One lysine stood out at this site, on a loop beside a helix bearing both acidic and hydrophobic side chains. It belonged to our target, DNA polymerase I from Mycolicibacterium, or possibly one domain of it.

The target sequence: MSLTYTLRVADLPVYTGTFDDADDLAADAILRASTHGTVMLKAGDLAELISPDMASVIDLRLLAPQITVEVSPA

The starting antibody Fv: VH: QVQLQQSGTELVMPGASVKMSCKASGYTFTNNFYHWVKQRPGQGLEWIGSIYPRRGPTSHNEKFKGKATLTVDESSSTAYMQLSSLTSEDSAVYFCSRTHPSFEADFYWGQGTSVTVSS VL: DIVLTQSPAILSVSPGERVSFSCRASQNIDSDLHWYQQRTNESPRLIIKYAKDLESGIPSRFSGSGSGTDFTLSINSVESEDIADYYCQQDYYLPLTFGGGTKLELK

Predicted complex (target, then binder):
């Protein structure tokens, strides 16, 4: 299984990466997002929201700056 | 049994750098977060930053950005922290700790590394 | 950042007394609050995880309660080995944050 995510901060893409494990993807995204603002830590929660079959957009921070993770099958 | 073994006491001069280690044993190194925490004498605990070994992403407390550099060596199951441009404010005990990215609270702490910056 | 406020700063008690430690979070952290004991010259030791779950090997006189923003650690009969500093810590958000600590001492 191959997944690509794009991290967006204030709607600007700041990182894109491809992973073969949803848990590794989630941990990577959370750490990179946390450099831009307070975010929830638990990578397991993020990984559970990821679909292997379809794109997902997940909000990590709703306050400014808004932070989102878009995950899609690669 | 799970262990985090930290490197020994450092006596250093102002302006120098120090690199300390945190060696993990008794479990898989790569699927855990590793955190670094500062405790100055008689003071509380302060998070410095975190790293995930796979791909090596990091996050830092803004106060320590540029001060602390976090790295890992997967082959030796060791996390490292380097502190640069040392001042007396950096004299403290530094702990590493480990958490699992799931909901399980799997907290393990190293014994701490004492750093004394002479003046 | 999530601020954890511990009170009081110092608890002075006699052996056998019940004691309670307070930790208040600046915003909701669900039950992702953990309590640590730190004896002089030792590393912090996890005693309660997820607000109320007693860590293996920790005496049953320790208990934890609360969720959301208000959390309590209790020792129902203090023993001399319990003399230490106690810290709360949250991992609901990054950055990780700690309370300022409460010192437990004997009268």
């Amino acid at each position: 299984m191959s997944l690509t995510y794009t991290l967006r901060v204030a709607d600007l893409p700041v990182y894109t990466g491809t992973f073969d494990d949803a848990d590794d993807l989630a941990a990577d995204a959370i750490l990179r997002a946390s450099t831009h603002g307070t975010v929830m830590l638990k990578a397991g929660d993020l990984a559970e929201l990821i679909s292997p079959d379809m794109a997902s957009v997940i909000d990590l921070r709703l306050l400014a700056p808004q932070i989102t993770v878009e995950v899609s099958p690669a | 049994q799970v262990q985090l073994q930290q490197s020994g006491t450092e006596l250093v001069m102002p302006g120098a750098s120090v690199k300390m280690s945190c060696k993990a044993s008794g479990y898989t190194f790569t699927n855990n977060f590793y955190h670094w925490v500062k405790q100055r004498p008689g003071q509380g605990l302060e998070w410095i930053g975190s790293i995930y070994p796979r791909r090596g992403p990091t996050s830092h407390n803004e106060k320590f950005k540029g001060k602390a550099t976090l790295t890992v060596d997967e082959s030796s199951s060791t996390a490292y922290m380097q502190l640069s441009s040392l001042t007396s404010e950096d004299s403290a005990v530094y702990f590493c700790s480990r958490t699992h990215p799931s909901f399980e609270a799997d907290f393990y702490w190293g014994q701490g590394t004492s750093v004394t910056v002479s003046s | 950042d999530i601020v954890l406020t511990q009170s009081p700063a110092i608890l002075s008690v006699s052996p056998g007394e019940r004691v309670s430690f307070s930790c208040r979070a600046s915003q909701n952290i669900d039950s992702d609050l953990h309590w640590y004991q730190q004896r002089t010259n030792e590393s912090p030791r996890l005693i309660i995880k997820y607000a109320k779950d007693l860590e293996s090997g920790i005496p049953s006189r320790f208990s934890g309660s609360g969720s959301g923003t208000d959390f309590t650690l209790s020792i129902n009969s203090v023993e001399s080995e319990d003399i230490a500093d106690y810290y709360c810590q949250q991992d609901y958000y990054l950055p990780l944050t700690f309370g300022g600590g409460t010192k437990l001492e004997l009268k």

Every structure and binding effect described here was computed, not measured. Binder residues carry HC or LC, for heavy or light chain, and are numbered sequentially along each; unprefixed residues are the target's. Each candidate was built on the best design so far, the reference.

We began with HC Tyr52→Leu + HC Arg55→Ser + HC Ser102→Ala + LC Asp32→His. HC Tyr52 had hydrogen-bonded to Asp24 and rested against Ala27, while HC Arg55 reached Phe19 and the Thr18 backbone. The predicted call: far worse. No reliable pose emerged; leucine's inability to bond with Asp24 may have contributed.

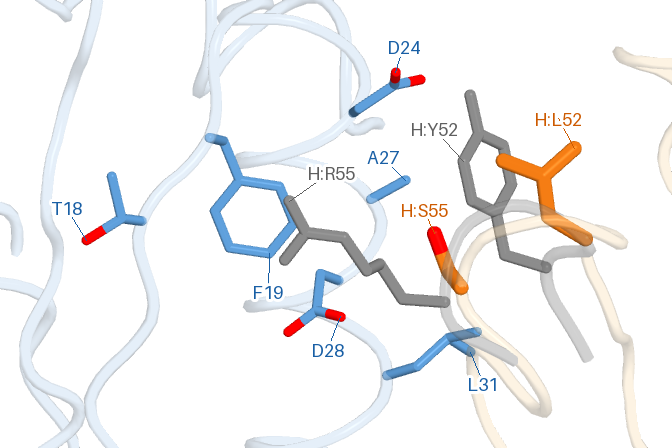
HC Tyr52→Leu + HC Arg55→Ser on the reference pose near Phe19 and Asp24, with old side chains gray, new ones orange and target residues blue. Only one of the repeated predictions is pictured each time, with dashes for its possible hydrogen bonds; the text goes by what most predictions agree on, which may be fewer bonds.

Next came HC Ser50→Leu + HC Tyr52→His + HC Pro57→His + LC Leu94→Ile. HC Pro57 had lain against the helix, and LC Leu94 against Ser34 and Leu41. The computed verdict: a severely impaired binder. Its placement was uncertain, leaving the cause open.

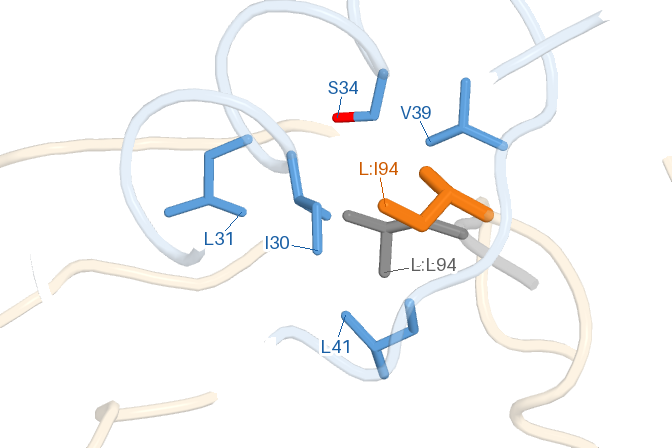
LC Leu94→Ile on the reference pose, near Ser34, Val39 and Leu41.

HC Arg55→Ser + HC Pro57→Val + HC Thr58→Val rewrote part of CDR-H2, including the arginine beside Phe19 and the proline against Asp28, Leu31 and Arg32. Next to the reference, this candidate was predicted to bind better, and it took over. HC Ser55 hydrogen-bonded to Asp28, HC Val57 kept the proline's partners, and HC Val58 remained peripheral. A short hydroxyl plausibly suited the nearby carboxylate.

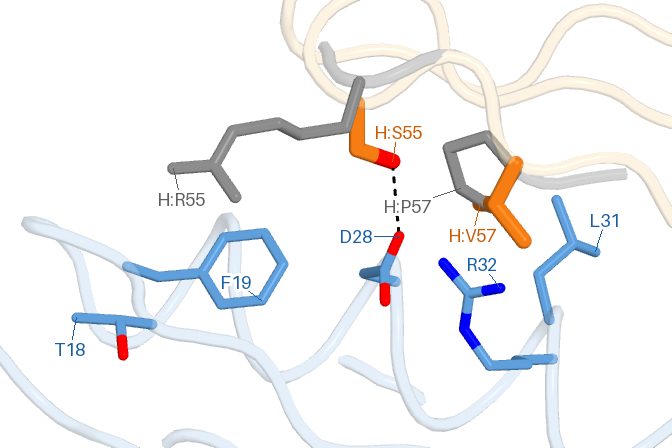
HC Pro57→Val + HC Arg55→Ser, with Phe19, Asp28, Leu31 and Arg32.

We then evaluated HC Ser55→Val + HC Ser59→Leu + HC Ser102→Ala, where the first two serines had bonded to Asp28 and Ser34, respectively. The result was a much looser predicted binder, with no dependable pose. Removing those hydroxyls may have mattered.

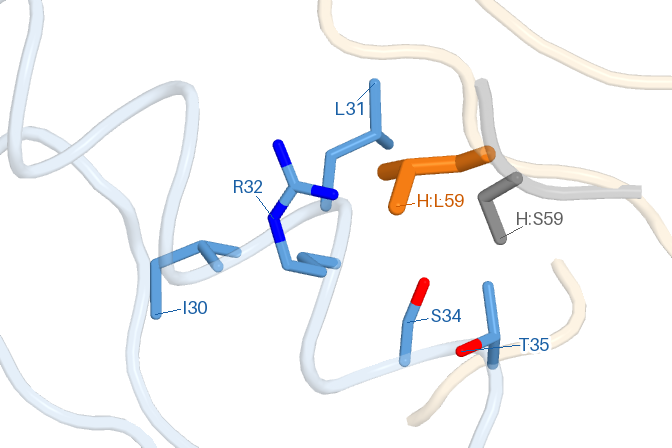
HC Ser59→Leu on the reference pose, near Leu31 and Ser34.

HC Tyr52→Val + HC Ser59→Ile + LC Pro95→Leu replaced the partners of Asp24 and Ser34, plus a proline skimming Thr38. The computed call: far worse. The model could not place it confidently; valine offered neither tyrosine's reach nor its hydroxyl, a possible cost.

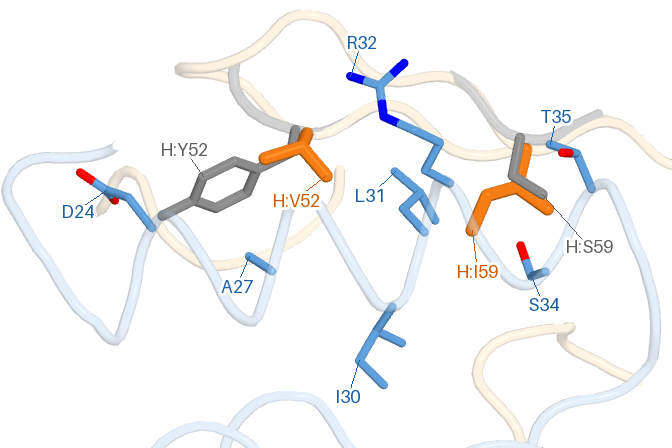
HC Ser59→Ile + HC Tyr52→Val on the reference pose, near Asp24, Leu31 and Ser34.

In HC Phe33→Tyr + HC Ser55→Thr + HC Phe107→Met + LC Tyr92→Glu, the main contacts at stake were HC Phe33's with Ala27, Leu31 and Ala43, and HC Ser55's with Asp28. The predicted verdict: a roughly equivalent binder, so the reference stayed. HC Tyr33 gave up Ala43 but bonded to the Ala27 backbone, and HC Thr55 kept the Asp28 bond. The interface chemistry seemed largely conserved.

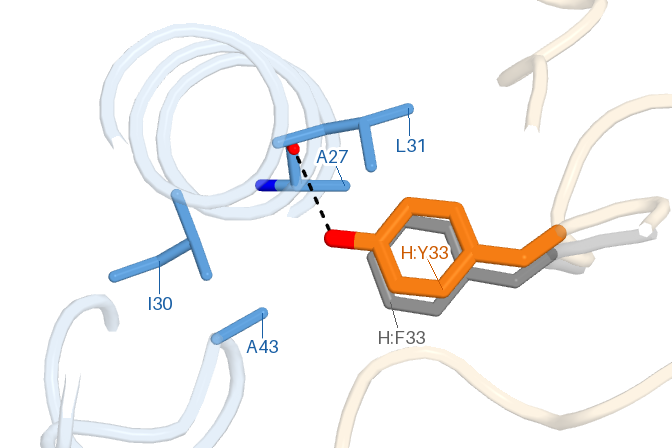
HC Phe33→Tyr, with Ala27, Leu31 and Ala43.

HC Phe33→Trp + HC Glu104→Leu + LC Tyr92→Gln + LC Tyr93→Trp enlarged both the ring over Ala27 and the ring along Thr38, Val39 and Met40. Against the reference, it was predicted to bind far worse. No convincing complex emerged, perhaps because a tryptophan crowded its site.

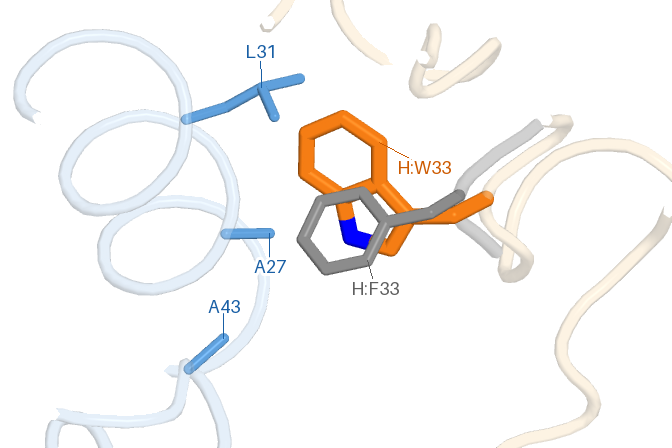
HC Phe33→Trp on the reference pose, near Ala27, Leu31 and Ala43.

We turned to HC Ser50→Met + HC Ile51→Val + HC Tyr52→His, replacing two residues that grazed Leu31 and the tyrosine bonded to Asp24. This gave a far looser predicted binder, without a trustworthy pose. Histidine may have been too short to stand in for tyrosine.

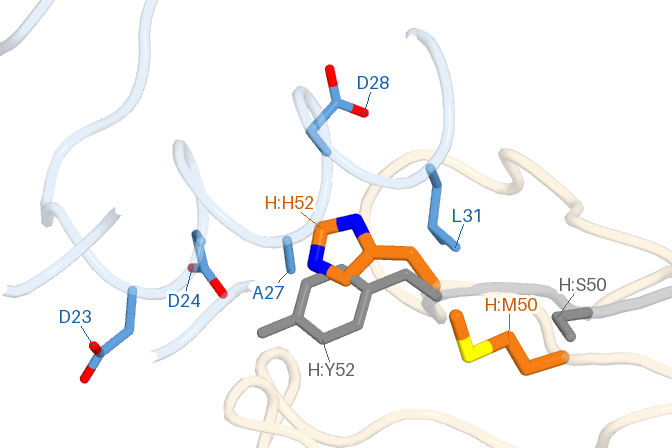
HC Tyr52→His + HC Ser50→Met, with Asp24, Ala27 and Leu31.

HC Val57→His + HC Ser102→Leu + LC Leu94→Ile altered the valine on the helix, a serine skimming Gly44, and a leucine now against Ile30 and Ser34. The predicted call: far worse. The pose was unresolved. HC His57 and LC Ile94 had appeared together before, so their effects remained entangled.

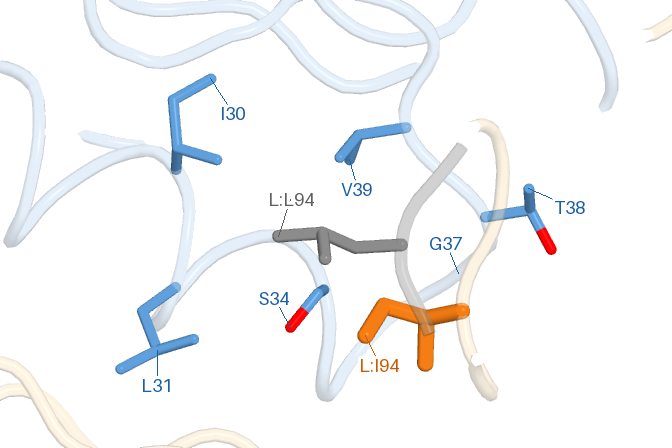
LC Leu94→Ile on the reference pose, near Ile30, Ser34 and Val39.

Then came HC Ser59→Glu + HC Glu104→Asp + LC Tyr93→Gly, where the serine had touched Leu31 and the tyrosine had covered Thr38 to Met40. The computed verdict: a badly impaired binder, with no secure placement. A charge beside Leu31 and a missing ring were both plausible costs.

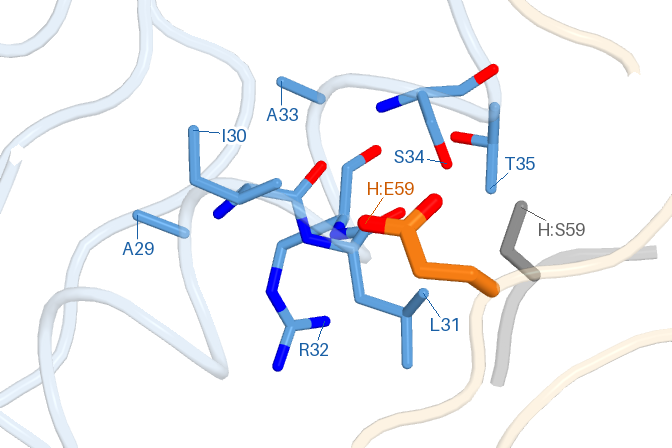
HC Ser59→Glu on the reference pose, near Leu31, Ser34 and Thr35.

HC Tyr52→Lys + LC Asp91→Ala + LC Tyr92→Leu + LC Leu94→Pro changed the partners of Asp24 and Ser34, along with LC Asp91's salt bridge to Lys42. Beside the reference, it was predicted to bind worse. It docked differently, with HC Lys52 pairing with Asp45 and Glu48, suggesting that the original anchors no longer held it.

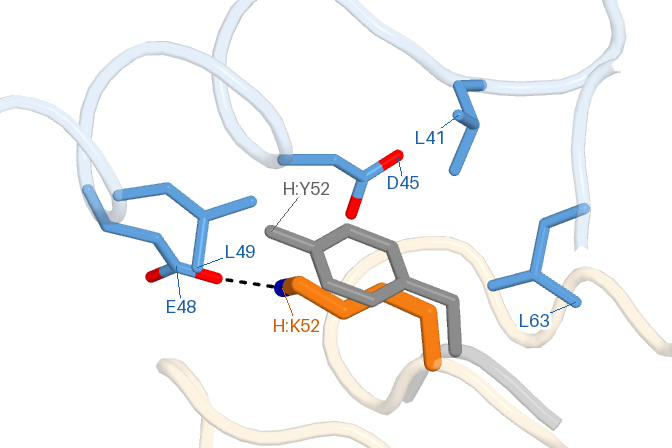
HC Tyr52→Lys near Asp45 and Glu48, with the old binder laid onto the new pose.

We next assessed HC Phe33→Tyr + HC Ser59→Met + LC Asp30→Gly + LC Leu94→Phe. HC Phe33 and HC Ser59 had touched Leu31, LC Leu94 had met Ile30, Ser34 and the Val39 backbone, and LC Asp30 had no steady partner. This was a far tighter predicted binder, and it became the reference.

HC Met59 stretched across Leu31, Ser34 and Thr35, LC Phe94 covered Leu31 and Ser34, and HC Tyr33 bonded to the Ala27 backbone. HC Arg54 also gained Phe19 and a salt bridge to Asp20. Fuller burial of Leu31 probably outweighed the lost hydrogen bonds to Ser34 and Val39, and unbranched methionine may have fitted where leucine and isoleucine had not. No substitution was tested alone, however.

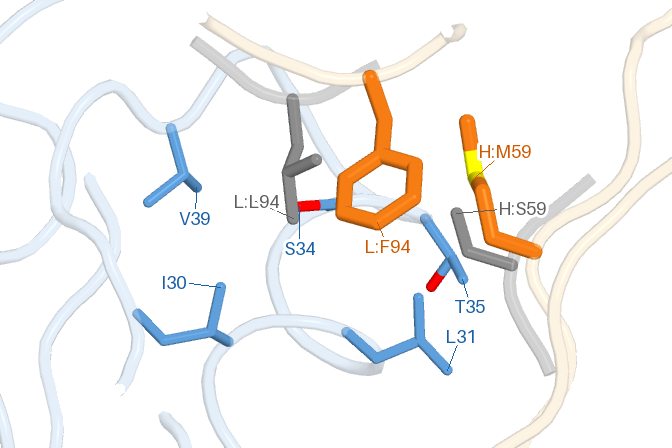
LC Leu94→Phe + HC Ser59→Met, with Leu31, Ser34 and Thr35.

HC Tyr52→Asn + HC Ser55→Gly + LC Tyr92→Gly + LC Tyr93→Ser shrank side chains that bonded to Asp24, Asp28 and Arg32 or lay against Met40. The computed call: far worse. No credible pose remained, probably because so much contact surface had gone.

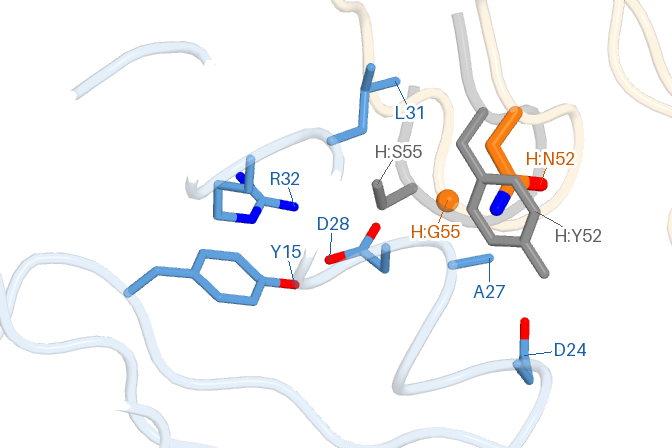
HC Tyr52→Asn + HC Ser55→Gly on the reference pose, near Asp24, Asp28 and Arg32.

HC Val57→Phe + LC Asp91→His + LC Tyr92→Phe replaced residues contacting Leu31 and Arg32, Lys42, and Met40, respectively. The predicted verdict: a greatly impaired binder. HC Phe57 added Thr35, but LC Phe92 left Met40, and LC His91 kept only a backbone bond to Lys42. The lost salt bridge was a likely cost.

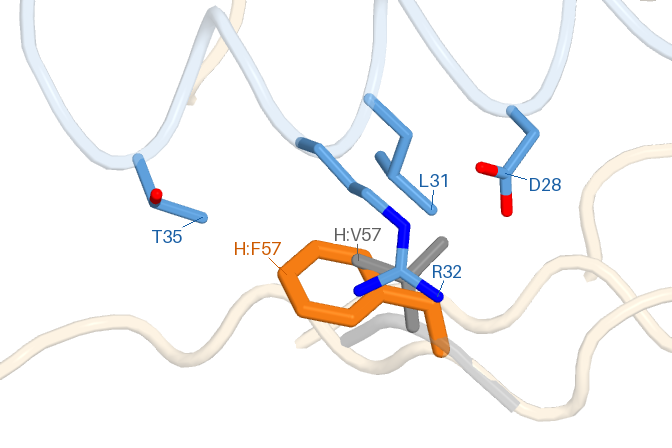
HC Val57→Phe, with Leu31, Arg32 and Thr35.

In HC Ser50→Pro + HC Ser102→Thr + LC Asp32→Asn + LC Tyr93→Phe, the serines had been marginal, LC Asp32 now paired with Lys42, and the tyrosine met Thr38 and Met40. Relative to the reference, it was predicted to bind far worse. The new residues added contacts with Leu31, Gly44 and Val39, and HC Glu104 paired with Lys42 as LC Asn32 let go. Some CDR-H2 contacts slipped, but the size of the drop went unexplained.

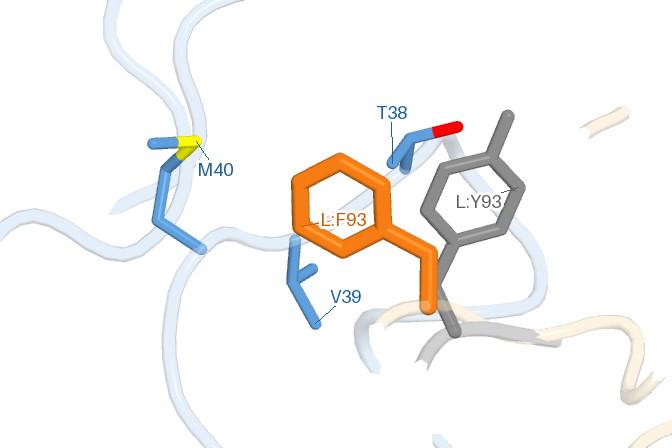
LC Tyr93→Phe, with Thr38, Val39 and Met40.

We also evaluated HC Arg54→Asp + HC Pro101→Val + HC Ser102→Thr + LC Tyr92→Trp. The arginine had bridged Asp20 and Asp24, the proline touched Ala27, and the tyrosine Met40. The result was a much looser predicted binder of uncertain pose. An aspartate facing that acidic patch was probably repelled.

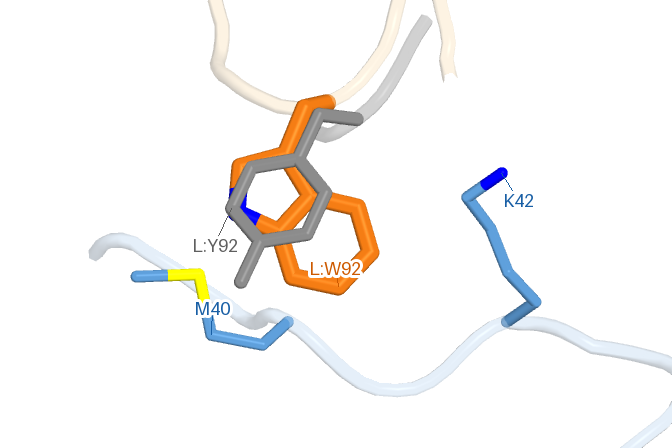
LC Tyr92→Trp on the reference pose, near Met40 and Lys42.

HC Val57→Thr + HC Pro101→Met + HC Ser102→His changed the valine against Leu31 and Arg32, the proline on Ala27, and a serine skirting Asp23. The predicted call: worse. HC Thr57 bonded to Asp28 and Arg32, HC Met101 reached Asp23 and Ala43, and HC His102 bonded to Asp23. Yet HC Arg54 lost Phe19 and Asp20, which may have outweighed those gains.

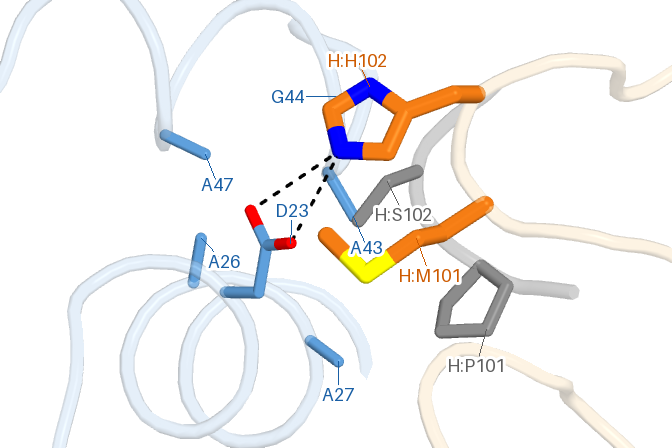
HC Pro101→Met + HC Ser102→His, with Asp23, Ala27, Ala43 and Gly44.

The best design therefore carried HC Phe33→Tyr + HC Arg55→Ser + HC Pro57→Val + HC Thr58→Val + HC Ser59→Met + LC Asp30→Gly + LC Leu94→Phe. It was predicted to bind far better than the start, with a confidently modelled interface.

Its sequence: VH: QVQLQQSGTELVMPGASVKMSCKASGYTFTNNYYHWVKQRPGQGLEWIGSIYPRSGVVMHNEKFKGKATLTVDESSSTAYMQLSSLTSEDSAVYFCSRTHPSFEADFYWGQGTSVTVSS VL: DIVLTQSPAILSVSPGERVSFSCRASQNIGSDLHWYQQRTNESPRLIIKYAKDLESGIPSRFSGSGSGTDFTLSINSVESEDIADYYCQQDYYFPLTFGGGTKLELK

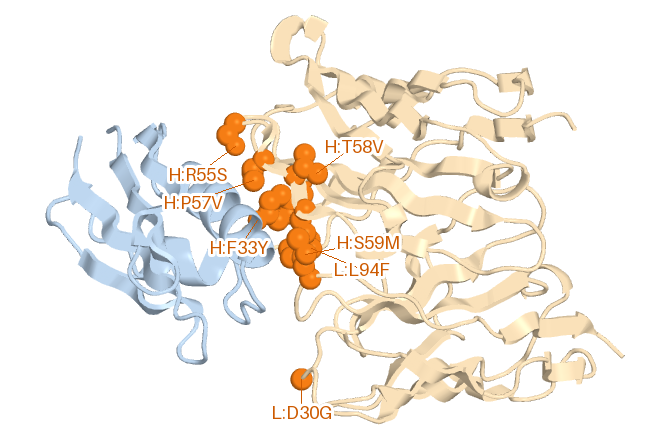
The final complex, target pale blue and binder pale orange, with side chains that differ from the start as orange spheres.

So what did this target want? The predictions favored hydrophobic cover around Leu31, from HC Tyr33, HC Val57, HC Met59 and LC Phe94. Along the acidic stretch, they favored HC Arg54's positive charge at Asp20 and Asp24, HC Tyr52's ring and hydroxyl at Ala27 and Asp24, and a small hydroxyl at HC 55 for Asp28. At the loop, they favored LC Asp32 and LC Asp91 for Lys42, with LC Tyr92 and LC Tyr93 against Met40.

With the caution that substitutions always came in groups, the predictions argued against replacing HC Tyr52, reversing HC Arg54's charge, neutralizing Lys42's partners, or putting large rings at HC 57 and branched or charged side chains at HC 59. Extra contacts alone did not ensure better predicted binding.